User: A tryptophan in a loop marks the binding site on this target, a DUF402 domain-containing protein from an Acholeplasmataceae bacterium.

The target sequence is: MLERSEEMEKLDIISFKHDGELHRVWKNVYKVFGSDDLVVIVNDKVDVIDGDGHKWKTKEPAICYFFRHYWFNIICMIRDDGIYYYCNLSSPFIIDQEGLKYIDYDLDVKLYPDGEVLILDRDEYDFNIKDMNYSEEIVEIIRSNLNILLDFIKEKQEPFAAEVVYKWYDYFLTESKKPEENK

The starting minibinder is: MKLTKESKERIKKAAIEELGWTEEELHQIEWLLIFFQIRVKRAGEDLDEDEFVEKFLEFLEDYKRR

This is the structural model for those sequences.
């Protein structure tokens, strides 16, 4: 039995491209749940470093789902008019001393609050297959998992029903109001 | 590091026979190898192929335990 952390653990999220180059870093995000199959992370107003060195700060809260057995991760952004889902086709994650790590595989799926679904960055994916020499196995796994992700969306599997996203954010806000002093 | 076909087969065999991986899990070796290659490159380690394979098998063993 896995349990929620009573004290939210801070870590970084670090993504790479297939050639080993840094893609993006989210600094000081909060892990709110972990199991053998799933890690849930909350970030709000965190520093981001892109692979080209550009630095910026997130503006909206995000609930992030990372899976051990699926080749996608799901970023649930909470905005005034609902939840926007940004789903990245990716490797599964690992966690080590530097943080949570995954390999980004270019393709994205965006789900809007009104139910519209867009598949993005197909040109980048097609280019990178050749430029970074993705194996046939990886290409097949990405194709298969794109279909699995679309089925998750269609069936409203977690986190695509908004209730769970808001519950994670409420949990985060409650735990963030407990006294925690910097050392 | 680019691994020979022989080394890749050695890794798959050891994963099943020594580390308890299943055939269904073998597809994970490819992406984990890429990730391990990233780690070695960023650490600046000079490994020959045998050293690389041995350390990667340790990495796979640790991954399986998680």
């Amino acid at each position: 039995m896995l349990e929620r952390s009573e004290e939210m653990e801070k870590l970084d999220i670090i993504s790479f491209k297939h050639d080993g180059e840094l893609h993006r870093v989210w600094k000081n995000v909060y892990k709110v749940f972990g199991s053998d199959d799933l890690v849930v992370i909350v970030n709000d107003k965190v520093d981001v470093i892109d692979g080209d060195g550009h630095k910026w700060k997130t503006k909206e809260p995000a609930i992030c789902y990372f899976f051990r057995h699926y080749w996608f991760n799901i970023i649930c952004m909470i905005r005034d008019d609902g939840i926007y889902y940004y789903c990245n086709l990716s490797s599964p994650f690992i966690i080590d001393q530097e943080g949570l790590k995954y390999i980004d595989y270019d393709l994205d799926v965006k789900l809007y609050p009104d139910g519209e679904v867009l598949i993005l960055d197909r040109d980048e994916y097609d280019f990178n297959i050749k430029d970074m020499n993705y194996s046939e196995e990886i290409v097949e796994i990405i194709r298969s998992n794109l279909n699995i992700l679309l089925d998750f969306i269609k069936e409203k599997q977690e986190p695509f029903a908004a209730e769970v996203v808001y519950k994670w954010y409420d949990y985060f806000l409650t735990e963030s109001k407990k006294p925690e002093e910097n050392k | 590091m680019k691994l020979t076909k022989e080394s890749k087969e050695r890794i798959k065999k050891a994963a099943i026979e020594e580390l308890g991986w299943t055939e269904e899990e073998l597809h994970q070796i490819e992406w984990l190898l890429i990730f391990f290659q990233i780690r070695v490159k960023r650490a600046g380690e000079d490994l020959d192929e045998d050293e690389f394979v041995e350390k990667f098998l340790e990495f796979l063993e640790d991954y399986k335990r998680r």

How do they meet?

Advisor: The binder's second helix lies across target strands, loops and a helix, touching that tryptophan, Trp71, along with Phe16, Ile94 and Ile103. All structures and outcomes here are computed predictions, with no affinity measured.

User: What do Arg42→Trp in the binder's second helix and Tyr63→Phe in its third do?

Advisor: The mutant ranks about level with the start, so neither is kept. Trp42 retains arginine's contact with target Phe16 and adds Glu98, while Phe63 settles against target Ile94, which tyrosine only grazes. The added contact brings no net predicted gain.

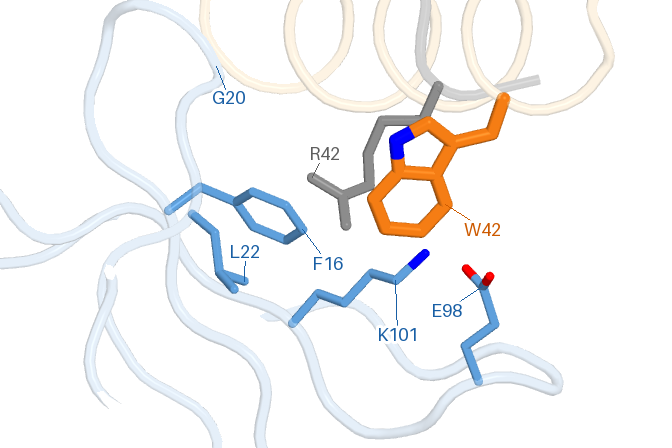
Arg42→Trp near target Phe16 and Glu98, with the old side chain gray, the new one orange and target residues blue. Each close-up shows one of several predicted models, with close polar atoms joined by dashes; a bond that most other predictions lack is treated as absent in the text.

User: And Lys12→Arg, in the first helix, with Arg42→Lys?

Advisor: This pair is predicted to bind more tightly and is carried forward. Position 12 has no steady target contact either way. Lys42 leaves target Phe16 for a salt bridge with Glu98, and binder His27 gains target Trp71. The charge pair is a plausible cause, though neither replacement is tested alone.

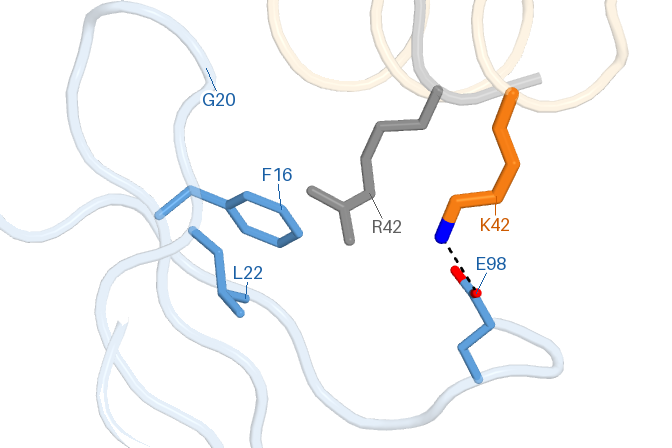
Arg42→Lys beside target Phe16 and Glu98.

User: What about Arg39→Lys with Lys42→Tyr?

Advisor: It ranks lower than the best design so far. The salt bridges from Arg39 to target Asp96 and Lys42 to target Glu98 both vanish, and neither new side chain finds a steady partner. Binder Tyr63 also loses target Ile94, so the cost may have several sources.

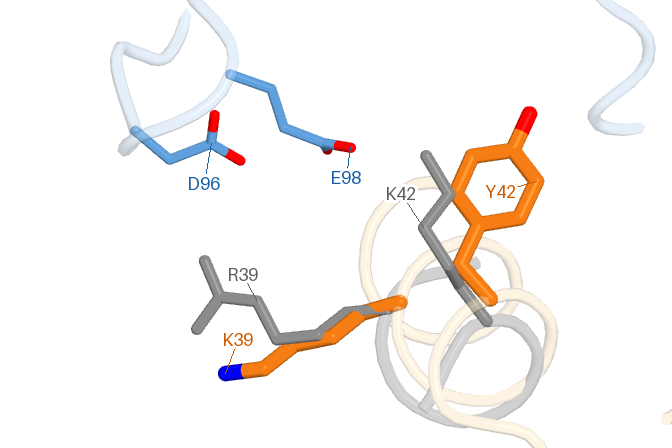
Lys42→Tyr and Arg39→Lys with target Asp96 and Glu98.

User: How does Glu30→Asp, in the second helix, fare?

Advisor: It is predicted to weaken binding and is dropped. Both acids hydrogen-bond to target Ser135 and sit near the like-charged Glu137, but aspartate, one carbon shorter, loses contact with target Ile138. That suggests glutamate's nonpolar stem matters as well as its tip.

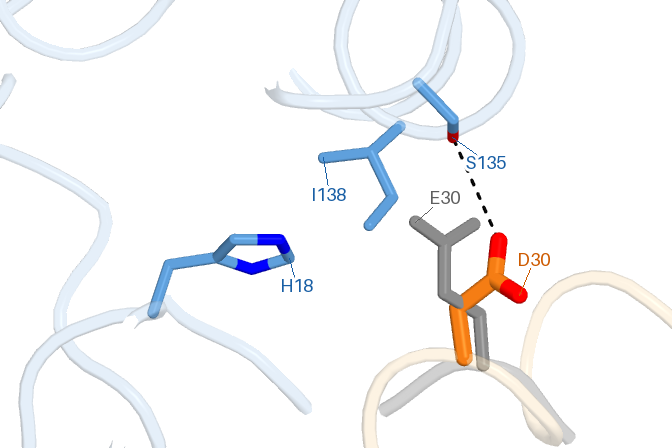
Glu30→Asp near target Ser135 and Ile138.

User: One turn earlier, what does His27→Ile do?

Advisor: This mutant is expected to be a stronger binder and becomes the best design so far. Histidine touches target Trp71 and Ile141; isoleucine keeps both and adds Glu137 and Ile138. Its branched hydrocarbon probably fits this largely nonpolar patch better than the polar ring does.

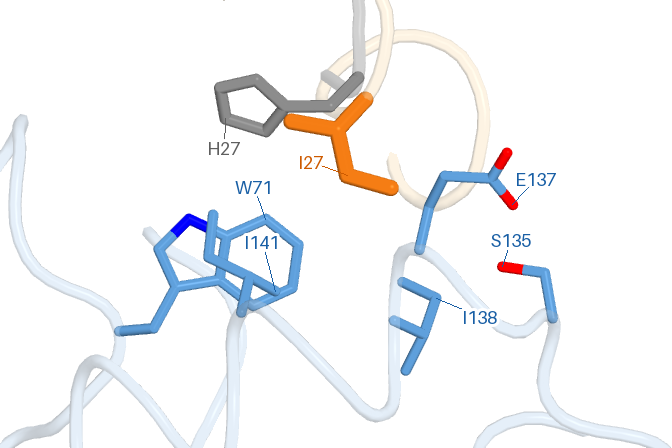
His27→Ile among target Trp71, Glu137, Ile138 and Ile141.

User: What happens with Gln28→Leu and Lys42→Gln?

Advisor: Together they are predicted to be severely damaging. Position 28 only brushes the target before and after, while neutral Gln42 gives up the salt bridge to target Glu98. Binder Ile27 also loses target Ile141, and binder Trp31 loses Phe93. The missing charge may contribute, but its share is unclear.

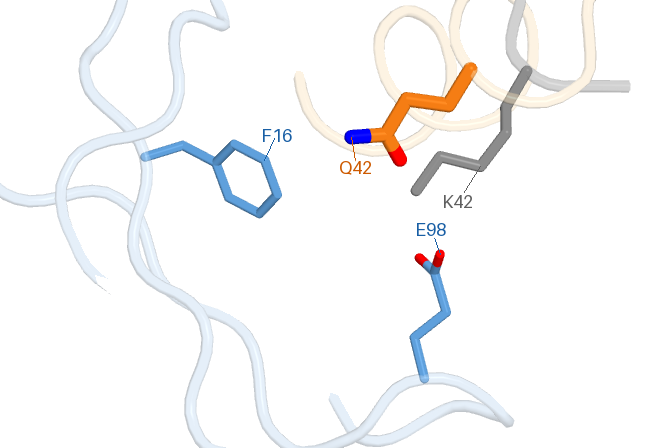
Lys42→Gln with target Phe16 and Glu98.

User: And Ile34→Tyr with Arg39→Asn?

Advisor: The mutant ranks far lower, and its position on the target is too uncertain to read contacts from. Beforehand, Ile34 rests against target His18 and Ile103, and Arg39 pairs with Asp96. A bulky tyrosine might crowd isoleucine's spot, but that is conjecture.

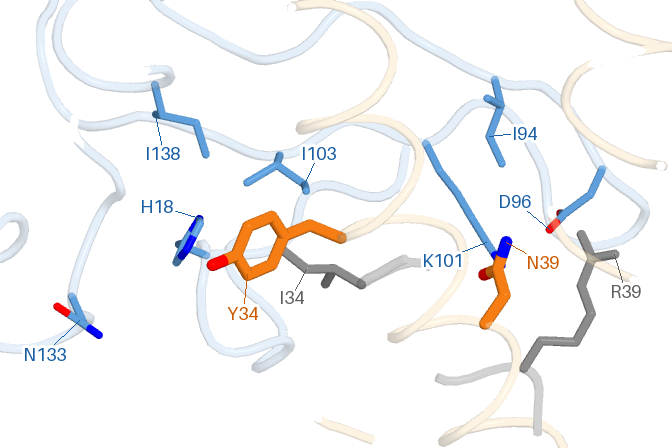
Ile34→Tyr and Arg39→Asn with target His18, Asp96 and Ile103.

User: What comes of Glu30→Arg with Tyr63→His?

Advisor: Binding is predicted to be much weaker. Arg30 forms a salt bridge with target Glu137 but forfeits the Ser135 hydrogen bond and the Ile138 contact. His63 scarcely reaches target Ile94, and binder Trp31 loses target Phe93. The new charge pair apparently cannot offset these losses.

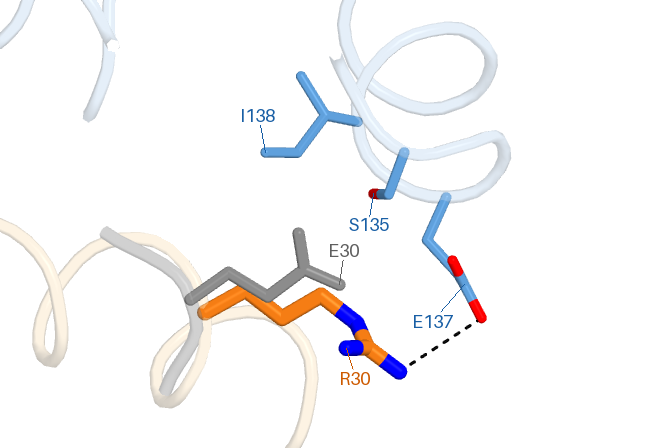
Glu30→Arg near target Ser135, Glu137 and Ile138.

User: How about Ile34→Thr with Tyr63→Leu?

Advisor: A weaker binder is expected. Thr34 still touches target Ile103, but trades isoleucine's packing against His18 for a hydrogen bond to its backbone. Leu63 only grazes target Ile94, where tyrosine rests firmly. Reduced nonpolar contact at either position could be responsible.

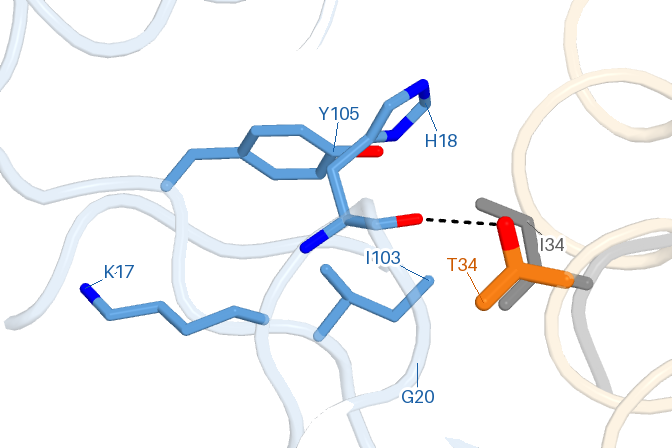
Ile34→Thr beside target His18 and Ile103.

User: In the middle of the second helix, what do Trp31→Met and Phe35→Trp do?

Advisor: They are predicted to weaken binding. Trp31 spans target Trp71, Ser91, Pro92, Phe93 and Ile94, whereas methionine keeps only Trp71. Trp35 retains phenylalanine's neighbours, target Phe16, Ile94, Lys101, Tyr102 and Ile103, but the binder shifts, perhaps to accommodate the larger ring. Binder Tyr63 loses target Ile94, and new salt bridges from Arg12 and Lys41 to target Glu137 and Glu21 do not rescue the mutant.

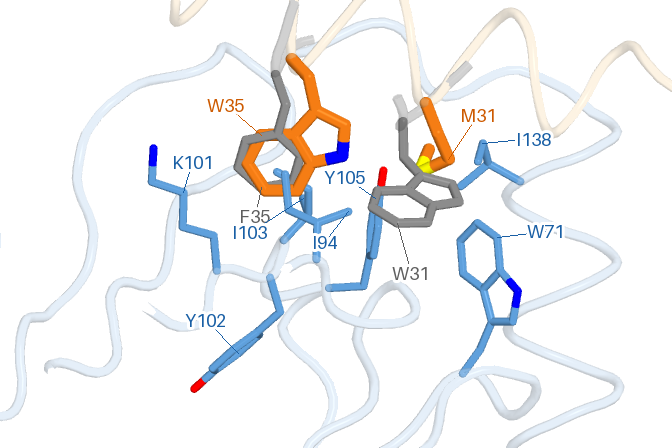
Phe35→Trp and Trp31→Met among target Trp71, Ile94, Tyr102 and Ile103.

User: Does Asp48→Thr, in a binder loop, matter?

Advisor: It is predicted to be tolerated, with no gain, and is not kept. Neither side chain has steady contact with the target, which fits the unchanged ranking.

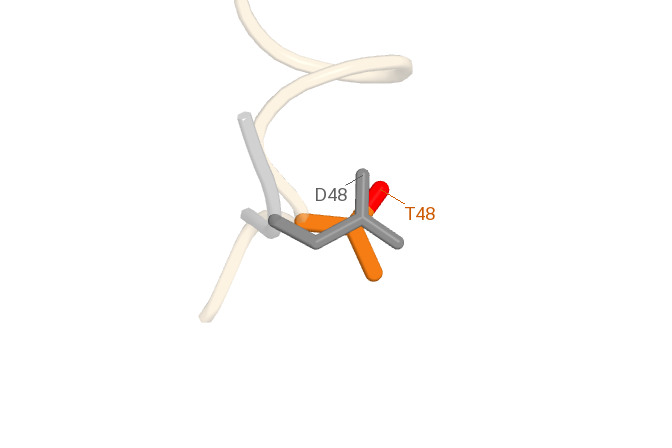
Asp48→Thr, with no target residue close enough to draw.

User: What about Ile27→Tyr?

Advisor: It ranks far below the best design so far. Tyrosine still meets target Trp71, Glu137 and Ile141 but misses Ile138, and binder Trp31 loses target Phe93. As with histidine, a rigid ring seems to fit here less well than isoleucine.

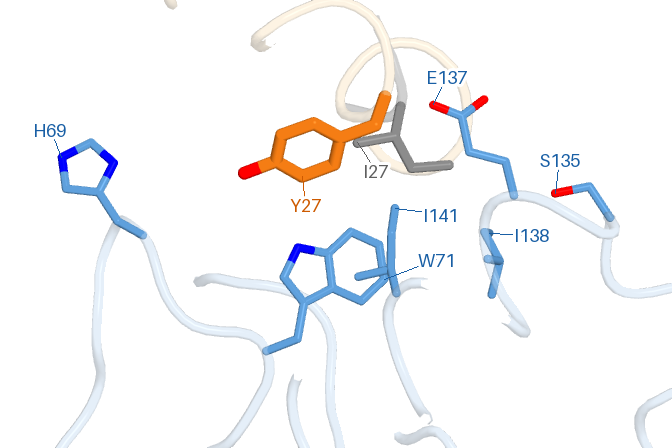
Ile27→Tyr near target Trp71, Glu137, Ile138 and Ile141.

User: And Arg39→Gln alone?

Advisor: Predicted binding is about the same, so arginine stays. Glutamine loses the salt bridge to target Asp96 and makes no steady contact. That bridge therefore looks dispensable, hinting that the earlier mutants altered at 39 suffer mainly from their other replacements.

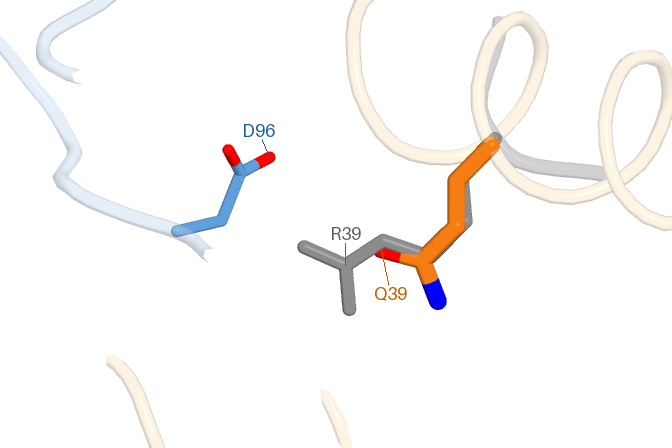
Arg39→Gln with target Asp96.

User: What do Trp31→Pro and Phe35→Leu do?

Advisor: The pair is predicted to be advantageous and becomes the best design so far. Pro31 keeps only target Trp71 and Ser91, while Leu35 retains all of phenylalanine's partners. Binder Gln28, Glu30 and Phe59 gain contact with target Pro92, His18 and Ile94 respectively, and Glu30 no longer sits close to target Glu137. Proline often disrupts helices, but the smaller side chains may let this one seat more closely. Neither can be credited alone.

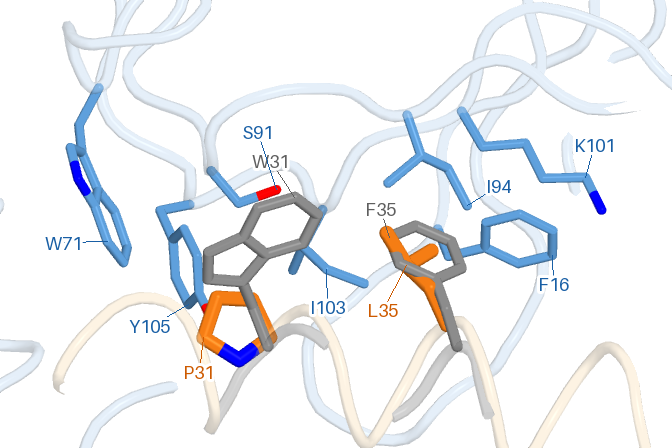
Phe35→Leu and Trp31→Pro among target Phe16, Trp71, Ser91 and Ile94.

User: How does Ile27→Lys with Arg39→Gln compare?

Advisor: Its rank is essentially unchanged, and it is not adopted. Of isoleucine's target partners, Lys27 keeps only Ile141, while Gln39 replaces the salt bridge to target Asp96 with a hydrogen bond. Binder Leu35 loses target Lys101. Two gains may compensate: binder Arg12 pairs with target Glu137, and binder Glu30 hydrogen-bonds to target His18.

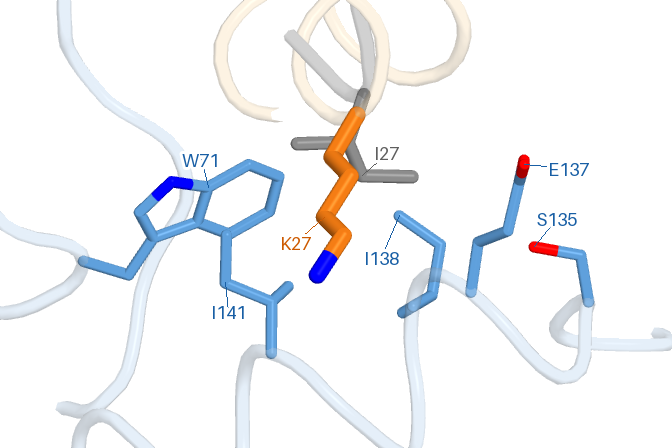
Ile27→Lys near target Trp71, Glu137, Ile138 and Ile141.

User: And Ile38→Val, in the second helix?

Advisor: It is predicted to be neutral, so isoleucine remains. Valine touches the same target residues, Phe16 and Gly20, suggesting that the extra carbon is unnecessary. Binder Glu30 gains a hydrogen bond to target His18, while binder Arg39 comes near the like-charged target Lys101.

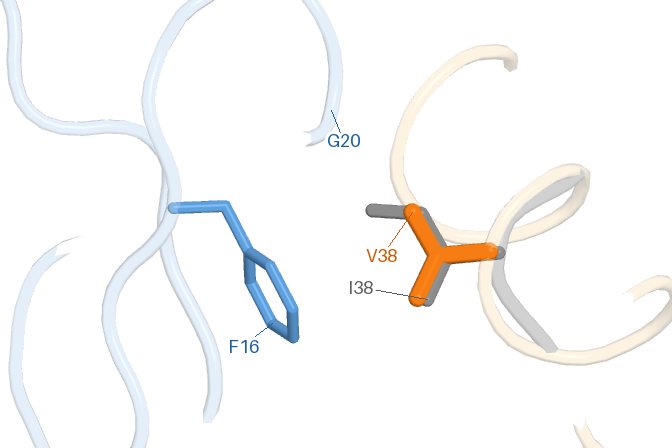
Ile38→Val against target Phe16 and Gly20.

User: Which design is best overall?

Advisor: The one carrying Lys12→Arg, His27→Ile, Trp31→Pro, Phe35→Leu and Arg42→Lys. It ranks far higher than the start, and its interface is predicted with confidence.

Its sequence is: MKLTKESKERIRKAAIEELGWTEEELIQIEPLLILFQIRVKKAGEDLDEDEFVEKFLEFLEDYKRR

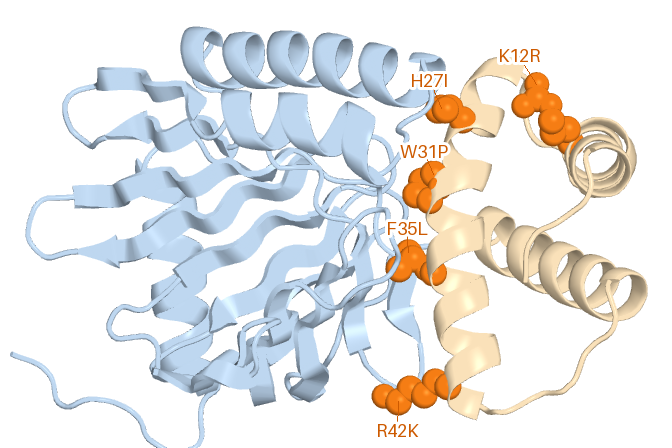
The final complex, with the target pale blue, the binder pale orange and side chains that differ from the start as orange spheres.

User: What does this target want from a binder?

Advisor: The predictions favor a helix with compact nonpolar side chains along its contact face. That means isoleucine at binder position 27 against target Trp71, Ile138 and Ile141, isoleucine at 34 against His18 and Ile103, and isoleucine or valine at 38 against Phe16. Proline at 31 and leucine at 35 are favored as a pair, covering target Trp71 and the strands around Ile94 and Ile103, which binder Phe59 and Tyr63 also reach at Ile94.

Among polar positions, they favor glutamate at 30, reaching target Ser135 and Ile138, and probably lysine at 42 facing target Glu98. The charge at 39 appears optional.

They argue against tyrosine at 27 and aspartate at 30. Less certainly, because these come paired with other replacements, they disfavor tyrosine or threonine at 34, tryptophan at 35, arginine at 30, tyrosine or glutamine at 42, and histidine or leucine at 63. Here, close fit seems to count for more than extra bulk or extra salt bridges.